# Mutating a minibinder against 4a-hydroxytetrahydrobiopterin dehydratase

The surface covered by the binder on this Burkholderiales 4a-hydroxytetrahydrobiopterin dehydratase comprised the edge of a β-strand, an adjacent helix rich in alanine and valine, and a neighbouring patch bearing histidines. The 63-residue minibinder laid its second strand along the target strand, with its helices on either side. All structures were computer models, and all effects on binding were predicted from them rather than measured.

Target sequence: MNAPHTSCDQHARVPVLDITAIATHLNRVPQWKIEDERLTRSFHFSTAAEAAVFVNRVAAMAESCNHHPRVDWWKRDVTLELYTHKSNGLTVRDFEFAETCDPLSEAIA

Starting binder sequence: PDFVIVVEKNKKGEIRIGIYFPEQFDEIKFNPDNEYTVILFSKEDIKKGGKLLKILLKILEEN

The two are predicted to dock like this:
Amino acid sequence: MNAPHTSCDQHARVPVLDITAIATHLNRVPQWKIEDERLTRSFHFSTAAEAAVFVNRVAAMAESCNHHPRVDWWKRDVTLELYTHKSNGLTVRDFEFAETCDPLSEAIA
Amino acid sequence: PDFVIVVEKNKKGEIRIGIYFPEQFDEIKFNPDNEYTVILFSKEDIKKGGKLLKILLKILEEN
């Protein structure tokens, strides 16, 4: 089935990036790395309250974009892990989200 | 719920907070040596602005 009804294509999964494409996209987000097949970055804040503000902004952005990181918050450090579960791999959606997070964290500092 | 906040507290009273969206719910792990609080949230709670932040700050204040 290579064409299951083209008019429903708006629900199709975004393609998984191969290793060459991942390497290219990583150049656009140099502070992020691939760890355990996830696009990952840790953000450090001067206070736990600043970390809370960042987490709140990330959650709002995730809902606005309909793309959601896994969030792990320890003290003043917030780690984001990006992955496209519907595609079972990394996609351009993960890298686009990462690009948006970088200036968001800088606006808090 | 549209997402959950998992507050993990270790024996020293230190907290680790995870935010999980539905596609990540199967990644939630519970260590029997730690204490957990799970807070359920909806997309409306995020859209209304400030409610999530208030709860995050309250978690910090209480821990």

Each round mutated the baseline, the best design up to that point. Mutations always refer to the binder, and their contact partners to the target.

## 1. Glu14Ala + Lys43Ala

Glu14, on the second strand, lay against target Trp74 and formed a salt bridge with Lys75, while Lys43, in the second helix, touched target Glu63. The variant was predicted to bind less avidly than the baseline and was discarded. Both alanines retained nonpolar contact, but the salt bridge disappeared. Removing two charges that complemented the target may have been the cost.

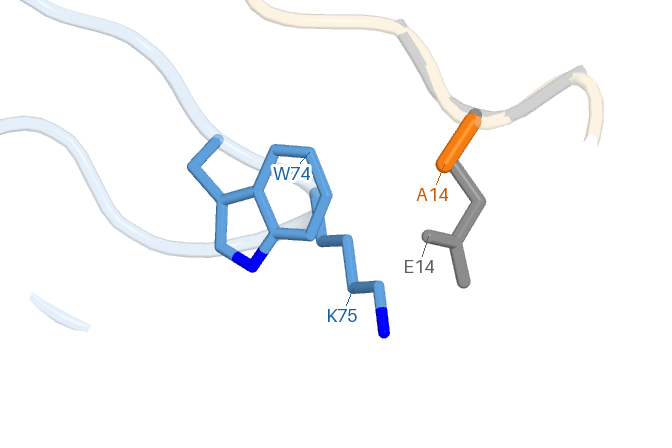
Glu14Ala beside target Trp74 and Lys75, with the old side chain in gray, the new one in orange and target residues in blue. The close-ups each come from a single predicted structure, whose polar contacts are dashed; the text follows the consensus of the predictions, so the two can differ.

## 2. Ile17Phe + Gln24Glu

Ile17 rested on target Trp73 and paired with its backbone. Gln24, in the first helix, touched target Arg70 and hydrogen-bonded to the backbone of His68 and Pro69. Once both were mutated, the design became a much weaker binder in the model. Phe17 preserved the pairing, but Glu24 exchanged its backbone bonds for one to target His85, which binder Glu27 lost. A carboxylate near backbone carbonyls, or excess bulk at position 17, could have been responsible.

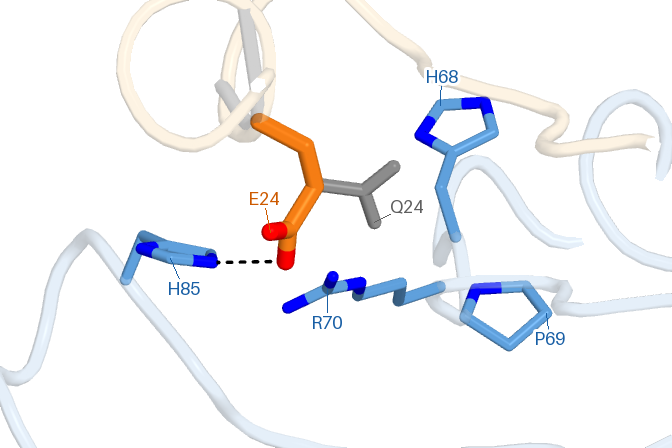
Gln24Glu with target His68, Pro69, Arg70 and His85.

## 3. Ile17Ala + Leu56Asn

Ile17 and Leu56 both contacted target Trp73, and Leu56, in the third helix, also reached Ala52 and Val55. The computed effect on binding was strongly negative. The binder could not be placed reliably, so its new contacts were unknown. Shrinking one side chain and making the other polar plausibly undermined the hydrophobic cluster around Trp73.

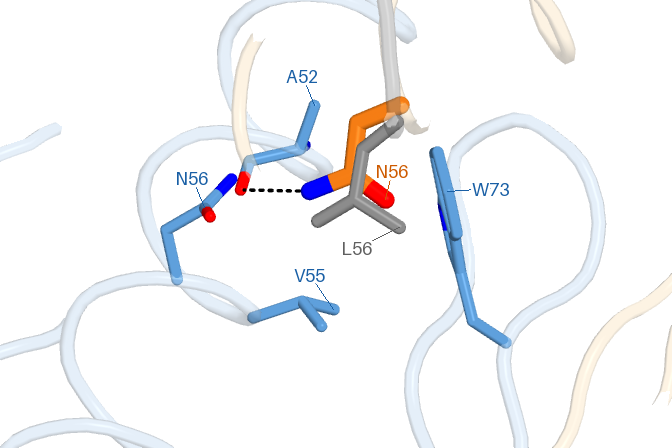
Leu56Asn with target Ala52, Val55, Asn56 and Trp73.

## 4. Gly18Phe + Phe21Trp

On the second strand, Gly18 grazed target Val71 and Phe21 lay against target His68. When these mutations were applied, binding was predicted to strengthen, and the variant became the baseline. Phe18 settled on target Asp72, where binder Arg16 lost its packing, and Trp21 spanned target Ala59, Ala62, His68 and Pro69. The indole probably filled more of the space between helix and loop, while replacing glycine may have steadied the strand.

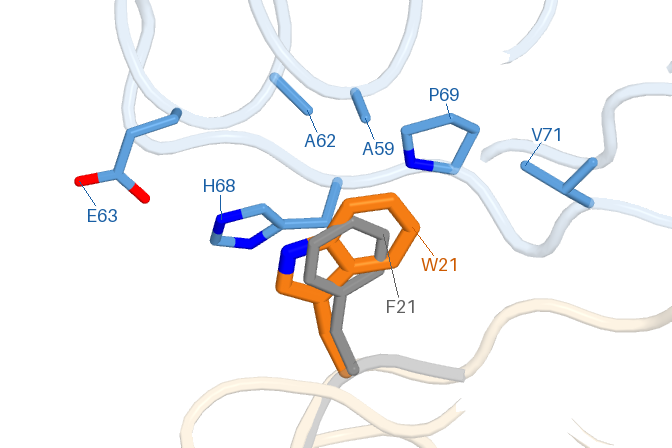
Phe21Trp among target Ala59, Ala62, Glu63, His68, Pro69 and Val71.

## 5. Pro22Glu + Gln24Met

Pro22, in the first helix, had no persistent target contact, whereas Gln24 bonded to the target backbone at His68 and Pro69 and touched Arg70. The binder ended up binding better in the prediction, and both mutations were kept. Glu22 remained off the interface, Met24 nestled among target His68, Pro69, Arg70 and His85, and binder Tyr20 gained a hydrogen bond to Arg70. Broader packing may have outweighed the lost backbone bonds, although removing the proline could also have helped.

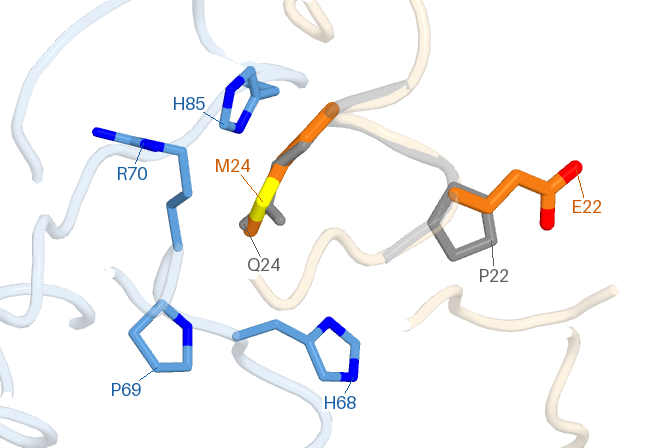
Pro22Glu + Gln24Met with target His68, Pro69, Arg70 and His85.

## 6. Phe18Met + Leu52Thr

Phe18 now covered target Arg70 and Asp72, and Leu52, in the third helix, only brushed target Asn56 and Ala59. With these mutations, the design likely ranked far below the baseline as a binder. Met18 reached only Asp72, Thr52 remained peripheral, and binder Trp21 left target Ala62. The aromatic face may have been lost without compensation, or β-branched threonine may have destabilised the helix.

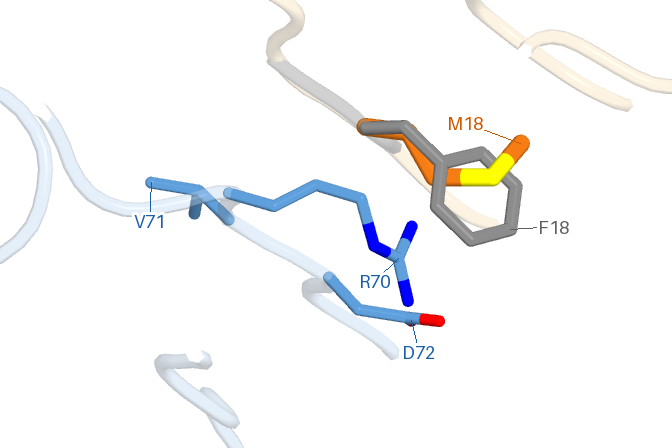
Phe18Met with target Arg70, Val71 and Asp72.

## 7. Glu14Val + Leu56Ile

Glu14 engaged target Trp74 and Lys75, and Leu56 sat against target Ala52, Val55 and Trp73. The variant was expected to bind far less avidly than the baseline. Val14 lost the salt bridge, Ile56 retained only Trp73, and binder Leu60 lost target Ala48. Branching near the backbone perhaps shifted the third helix, compounding the loss of charge.

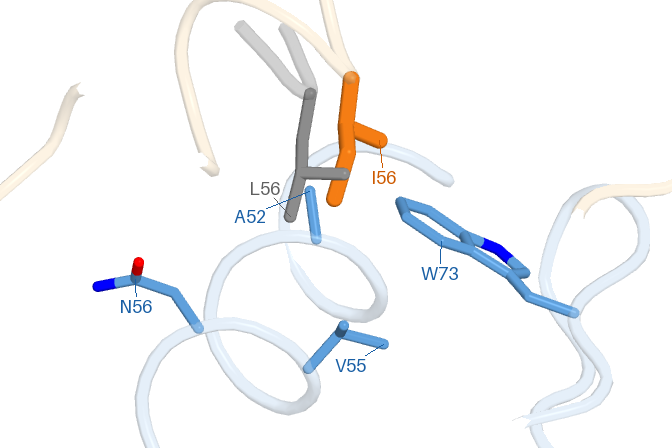
Leu56Ile with target Ala52, Val55, Asn56 and Trp73.

## 8. Tyr20Phe + Leu56Ile

Tyr20, on the second strand, both packed against and hydrogen-bonded to target Arg70; Leu56 again met Ala52, Val55 and Trp73. With both replaced, the design became a weaker binder in the model. Phe20 kept the packing but lost the hydrogen bond, and this time Ile56 retained all of leucine's partners. The missing hydroxyl may have mattered, as may isoleucine's lower helix propensity.

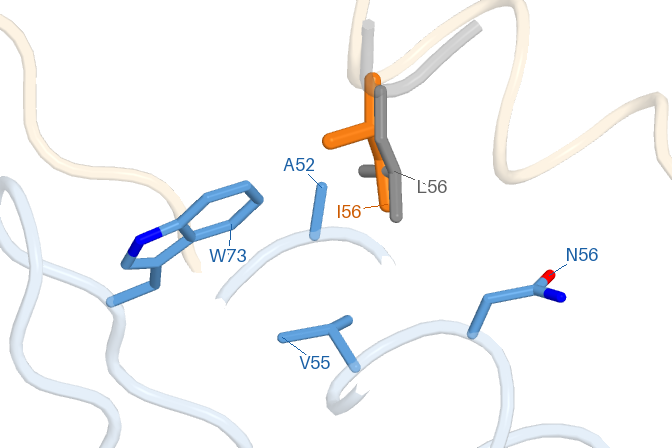
Leu56Ile near target Ala52, Val55, Asn56 and Trp73.

## 9. Ile15Met + Glu27Arg

Ile15, on the second strand, scarcely reached target Trp74. Glu27, in the first helix, formed a salt bridge with target Arg38 and a hydrogen bond to His85. The computed effect on binding was flat, and the baseline stood. Met15 stayed marginal, Arg27 placed like charge near Arg38, and binder Glu14 lost its bridge to target Lys75. These ion pairs apparently contributed little, perhaps because water screened them.

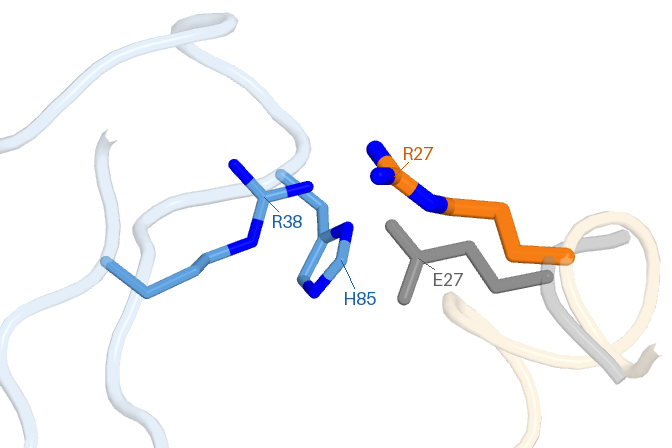
Glu27Arg with target Arg38 and His85.

## 10. Phe41Met + Lys48Gln

Neither Phe41, on the third strand, nor Lys48, in a loop, made lasting contact with the target. When both were mutated, binding was predicted to strengthen, and this variant became the baseline. The new residues also stayed clear of the target, and binder Trp21 lost target Ala62. The contacts did not explain the gain, which may have arisen within the binder's own fold.

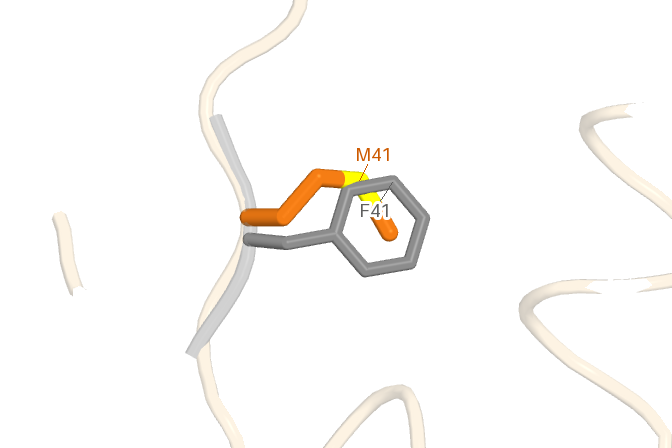
Phe41Met, with no target residue close enough to be drawn.

## 11. Glu23Asp + Met24Asn

In the first helix, Glu23 hydrogen-bonded to target His68 and touched His85, while Met24 lay among His68, Pro69, Arg70 and His85. The binder ended up with about the same predicted binding, and neither mutation was retained. The shorter Asp23 hardly reached the histidines, but Asn24 bonded to the Pro69 backbone and touched His85. That bond, with renewed contact between binder Trp21 and target Ala62, may have offset the losses.

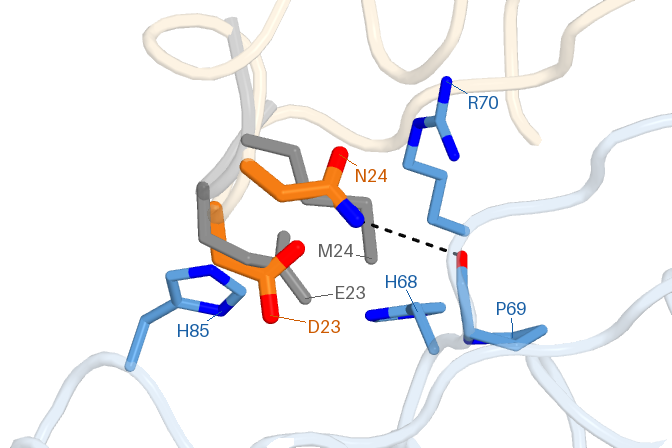
Glu23Asp + Met24Asn with target His68, Pro69, Arg70 and His85.

## 12. Leu56Met + Leu57Ala

Leu56 contacted target Val55 and Trp73, and its helical neighbour Leu57 covered target Ala49. With these mutations, the design likely ranked below the baseline as a binder. Met56 added target Ala52, but Ala57 lost contact, and binder Leu53 lost its backbone hydrogen bond to target Asn56. The flexible methionine apparently could not make up for a looser fit between the helices.

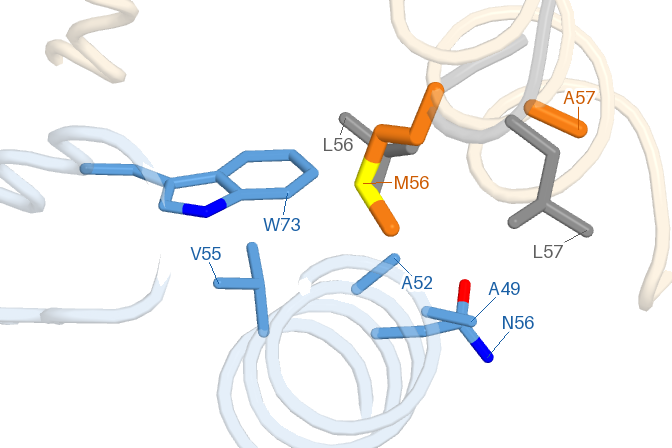
Leu56Met + Leu57Ala with target Ala49, Ala52, Val55, Asn56 and Trp73.

## 13. Phe18Arg + Met24Gln

Phe18 lay over target Arg70 and Asp72, and Met24 packed among His68, Pro69, Arg70 and His85. The variant was predicted to bind about as well as the baseline, which was kept. Arg18 formed a salt bridge with Asp72 but approached the like-charged Arg70, which lost its hydrogen bond to binder Tyr20. Gln24 restored the backbone bonds to His68 and Pro69. Polar interactions thus seemed able to substitute for packing here.

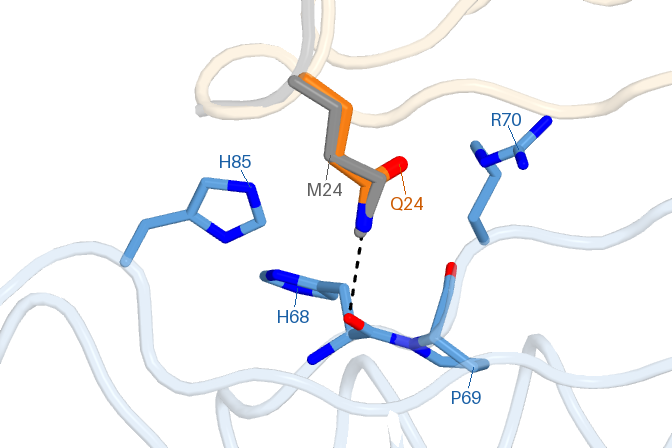
Met24Gln with target His68, Pro69, Arg70 and His85.

## 14. Ile19Phe + Trp21Gln

Ile19, on the second strand, touched target Val71 and paired with its backbone. Trp21 covered target Ala59, His68 and Pro69 and hydrogen-bonded to Glu63. Once both were mutated, the design became a weaker binder in the model. Phe19 kept the pairing and added Ala59, but Gln21 engaged only His68, and binder Glu23 lost both target histidines. New contacts from binder Phe3 and a salt bridge from Lys43 to target Glu63 seemingly could not replace the indole.

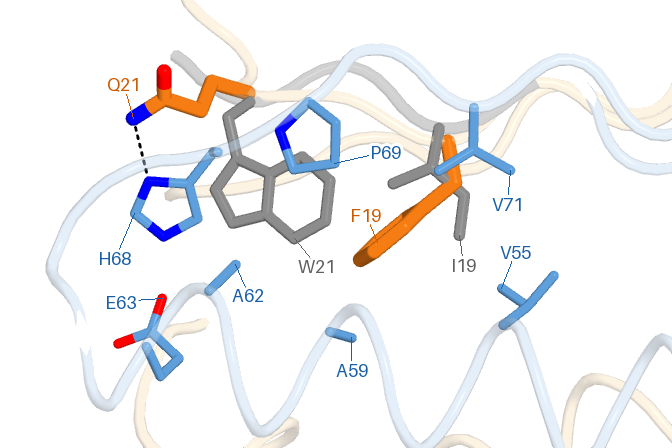
Ile19Phe + Trp21Gln with target Val55, Ala59, Glu63, His68, Pro69 and Val71.

## 15. Ile19Ala + Leu53Pro

Ile19 paired with target Val71. Leu53, in the third helix, rested on target Ala52, Val53 and Asn56, with a backbone hydrogen bond to Asn56. The computed effect on binding was strongly negative. Ala19 still paired with and touched Val71, whereas Pro53 only packed against Asn56. Proline probably distorted the helix as well as removing hydrophobic surface, and alanine may have left a cavity.

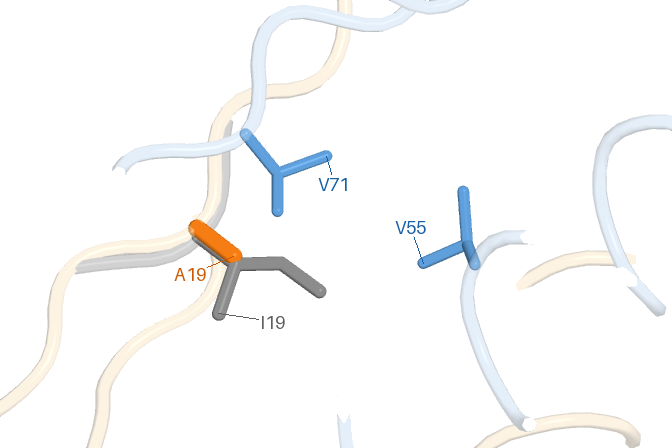
Ile19Ala with target Val55 and Val71.

## 16. Arg16Asp + Leu56Ser

Arg16, on the second strand, formed a salt bridge with target Asp72 and lay against Trp74; Leu56 contacted target Val55 and Trp73. When these mutations were applied, binding was predicted to weaken sharply. Asp16 faced Asp72 with like charge, Ser56 retained only Trp73, and binder Leu53 lost target Ala52 and Val53. Repulsion and a depleted hydrophobic cluster were both plausible causes.

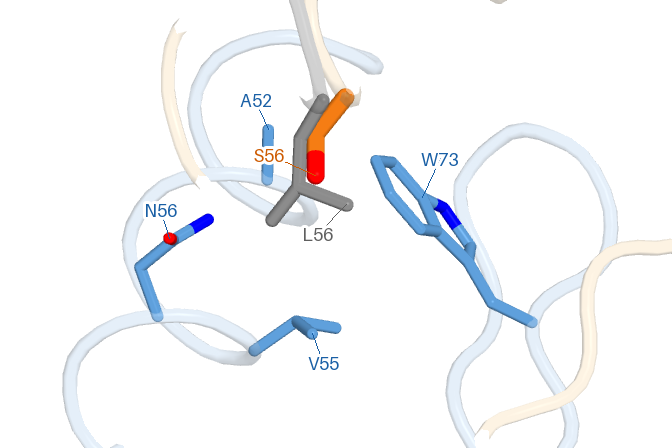
Leu56Ser with target Ala52, Val55, Asn56 and Trp73.

## 17. Lys51Val + Glu61Lys

Lys51 and Glu61, both in the third helix, had no regular target partner. The binder ended up binding about as well as before in the prediction, and the baseline stood. Neither replacement engaged the target, suggesting that these positions tolerated changes of charge.

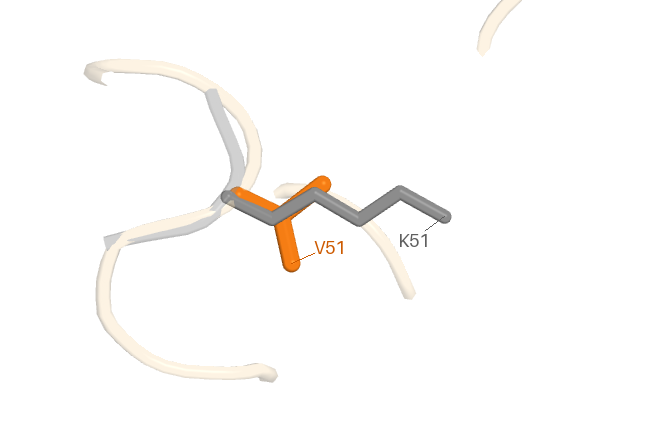
Lys51Val, with no target residue near enough to be shown.

## 18. Trp21Tyr + Leu53Ser

Trp21 engaged target Ala59, Glu63, His68 and Pro69, and Leu53 engaged target Ala52, Val53 and Asn56. With these mutations, the design likely ranked below the baseline as a binder. Tyr21 reached only His68, Ser53 only Asn56, and binder Glu23 lost its hydrogen bond to His68. Both smaller side chains presumably left nonpolar surface on the target helix uncovered.

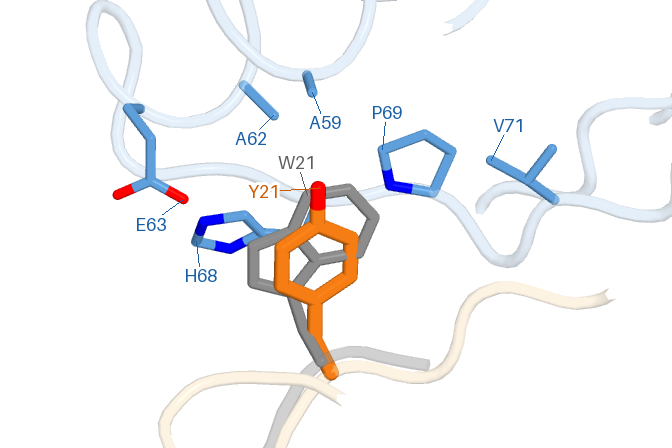
Trp21Tyr among target Ala59, Ala62, Glu63, His68, Pro69 and Val71.

## 19. Glu14Asp + Ile46Val

Glu14 touched target Trp74 and bridged to Lys75, while Ile46, in the second helix, lay on target Ala59, Ala60 and Glu63. The variant was expected to bind about as well as the baseline and was not adopted. Asp14 kept Trp74 but lost the salt bridge, and Val46 kept all of isoleucine's partners. Preserving charge and hydrophobic character apparently sufficed despite the shorter side chains.

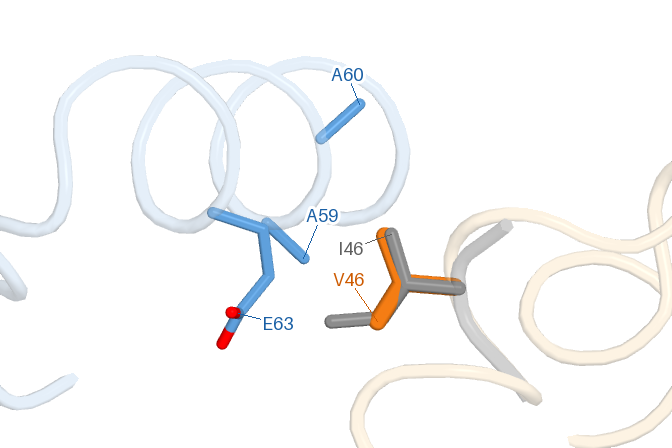
Ile46Val with target Ala59, Ala60 and Glu63.

## The final design and what the target favored

The best design came from round 10 and carried Gly18Phe + Phe21Trp + Pro22Glu + Gln24Met + Phe41Met + Lys48Gln. It was predicted to bind far better than the starting design, with a confidently modelled interface.

Final binder sequence: PDFVIVVEKNKKGEIRIFIYWEEMFDEIKFNPDNEYTVILMSKEDIKQGGKLLKILLKILEEN

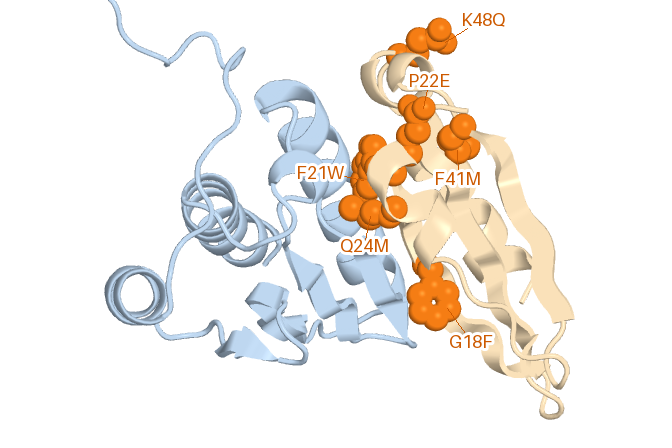
The final complex, with the target in pale blue, the binder in pale orange and side chains that differ from the start as orange spheres.

Because mutations were made in pairs, individual contributions remained inferences. The predictions favored a strand paired with target Val71 and Trp73 through isoleucines at binder positions 19 and 17, beside leucines at 53, 56, 57 and 60 that covered the target helix and Trp73. They also favored tryptophan at 21, between that helix and the His68 loop, tyrosine at 20 against target Arg70, and arginine at 16 opposite Asp72. Binder position 18 accepted phenylalanine or arginine, 24 methionine or a neutral amide, 14 either acidic residue, and 46 isoleucine or valine.

The predictions disfavored variants with small or polar residues in the hydrophobic cluster, proline in the third helix, a smaller side chain at 21, or acidic residues at 16 or 24. Every variant that replaced Leu56, even with isoleucine or methionine, was predicted to bind worse. Peripheral charges at 27, 51 and 61 appeared to matter little, while the gain from mutating 41 and 48 suggested that positions outside the interface also deserved attention.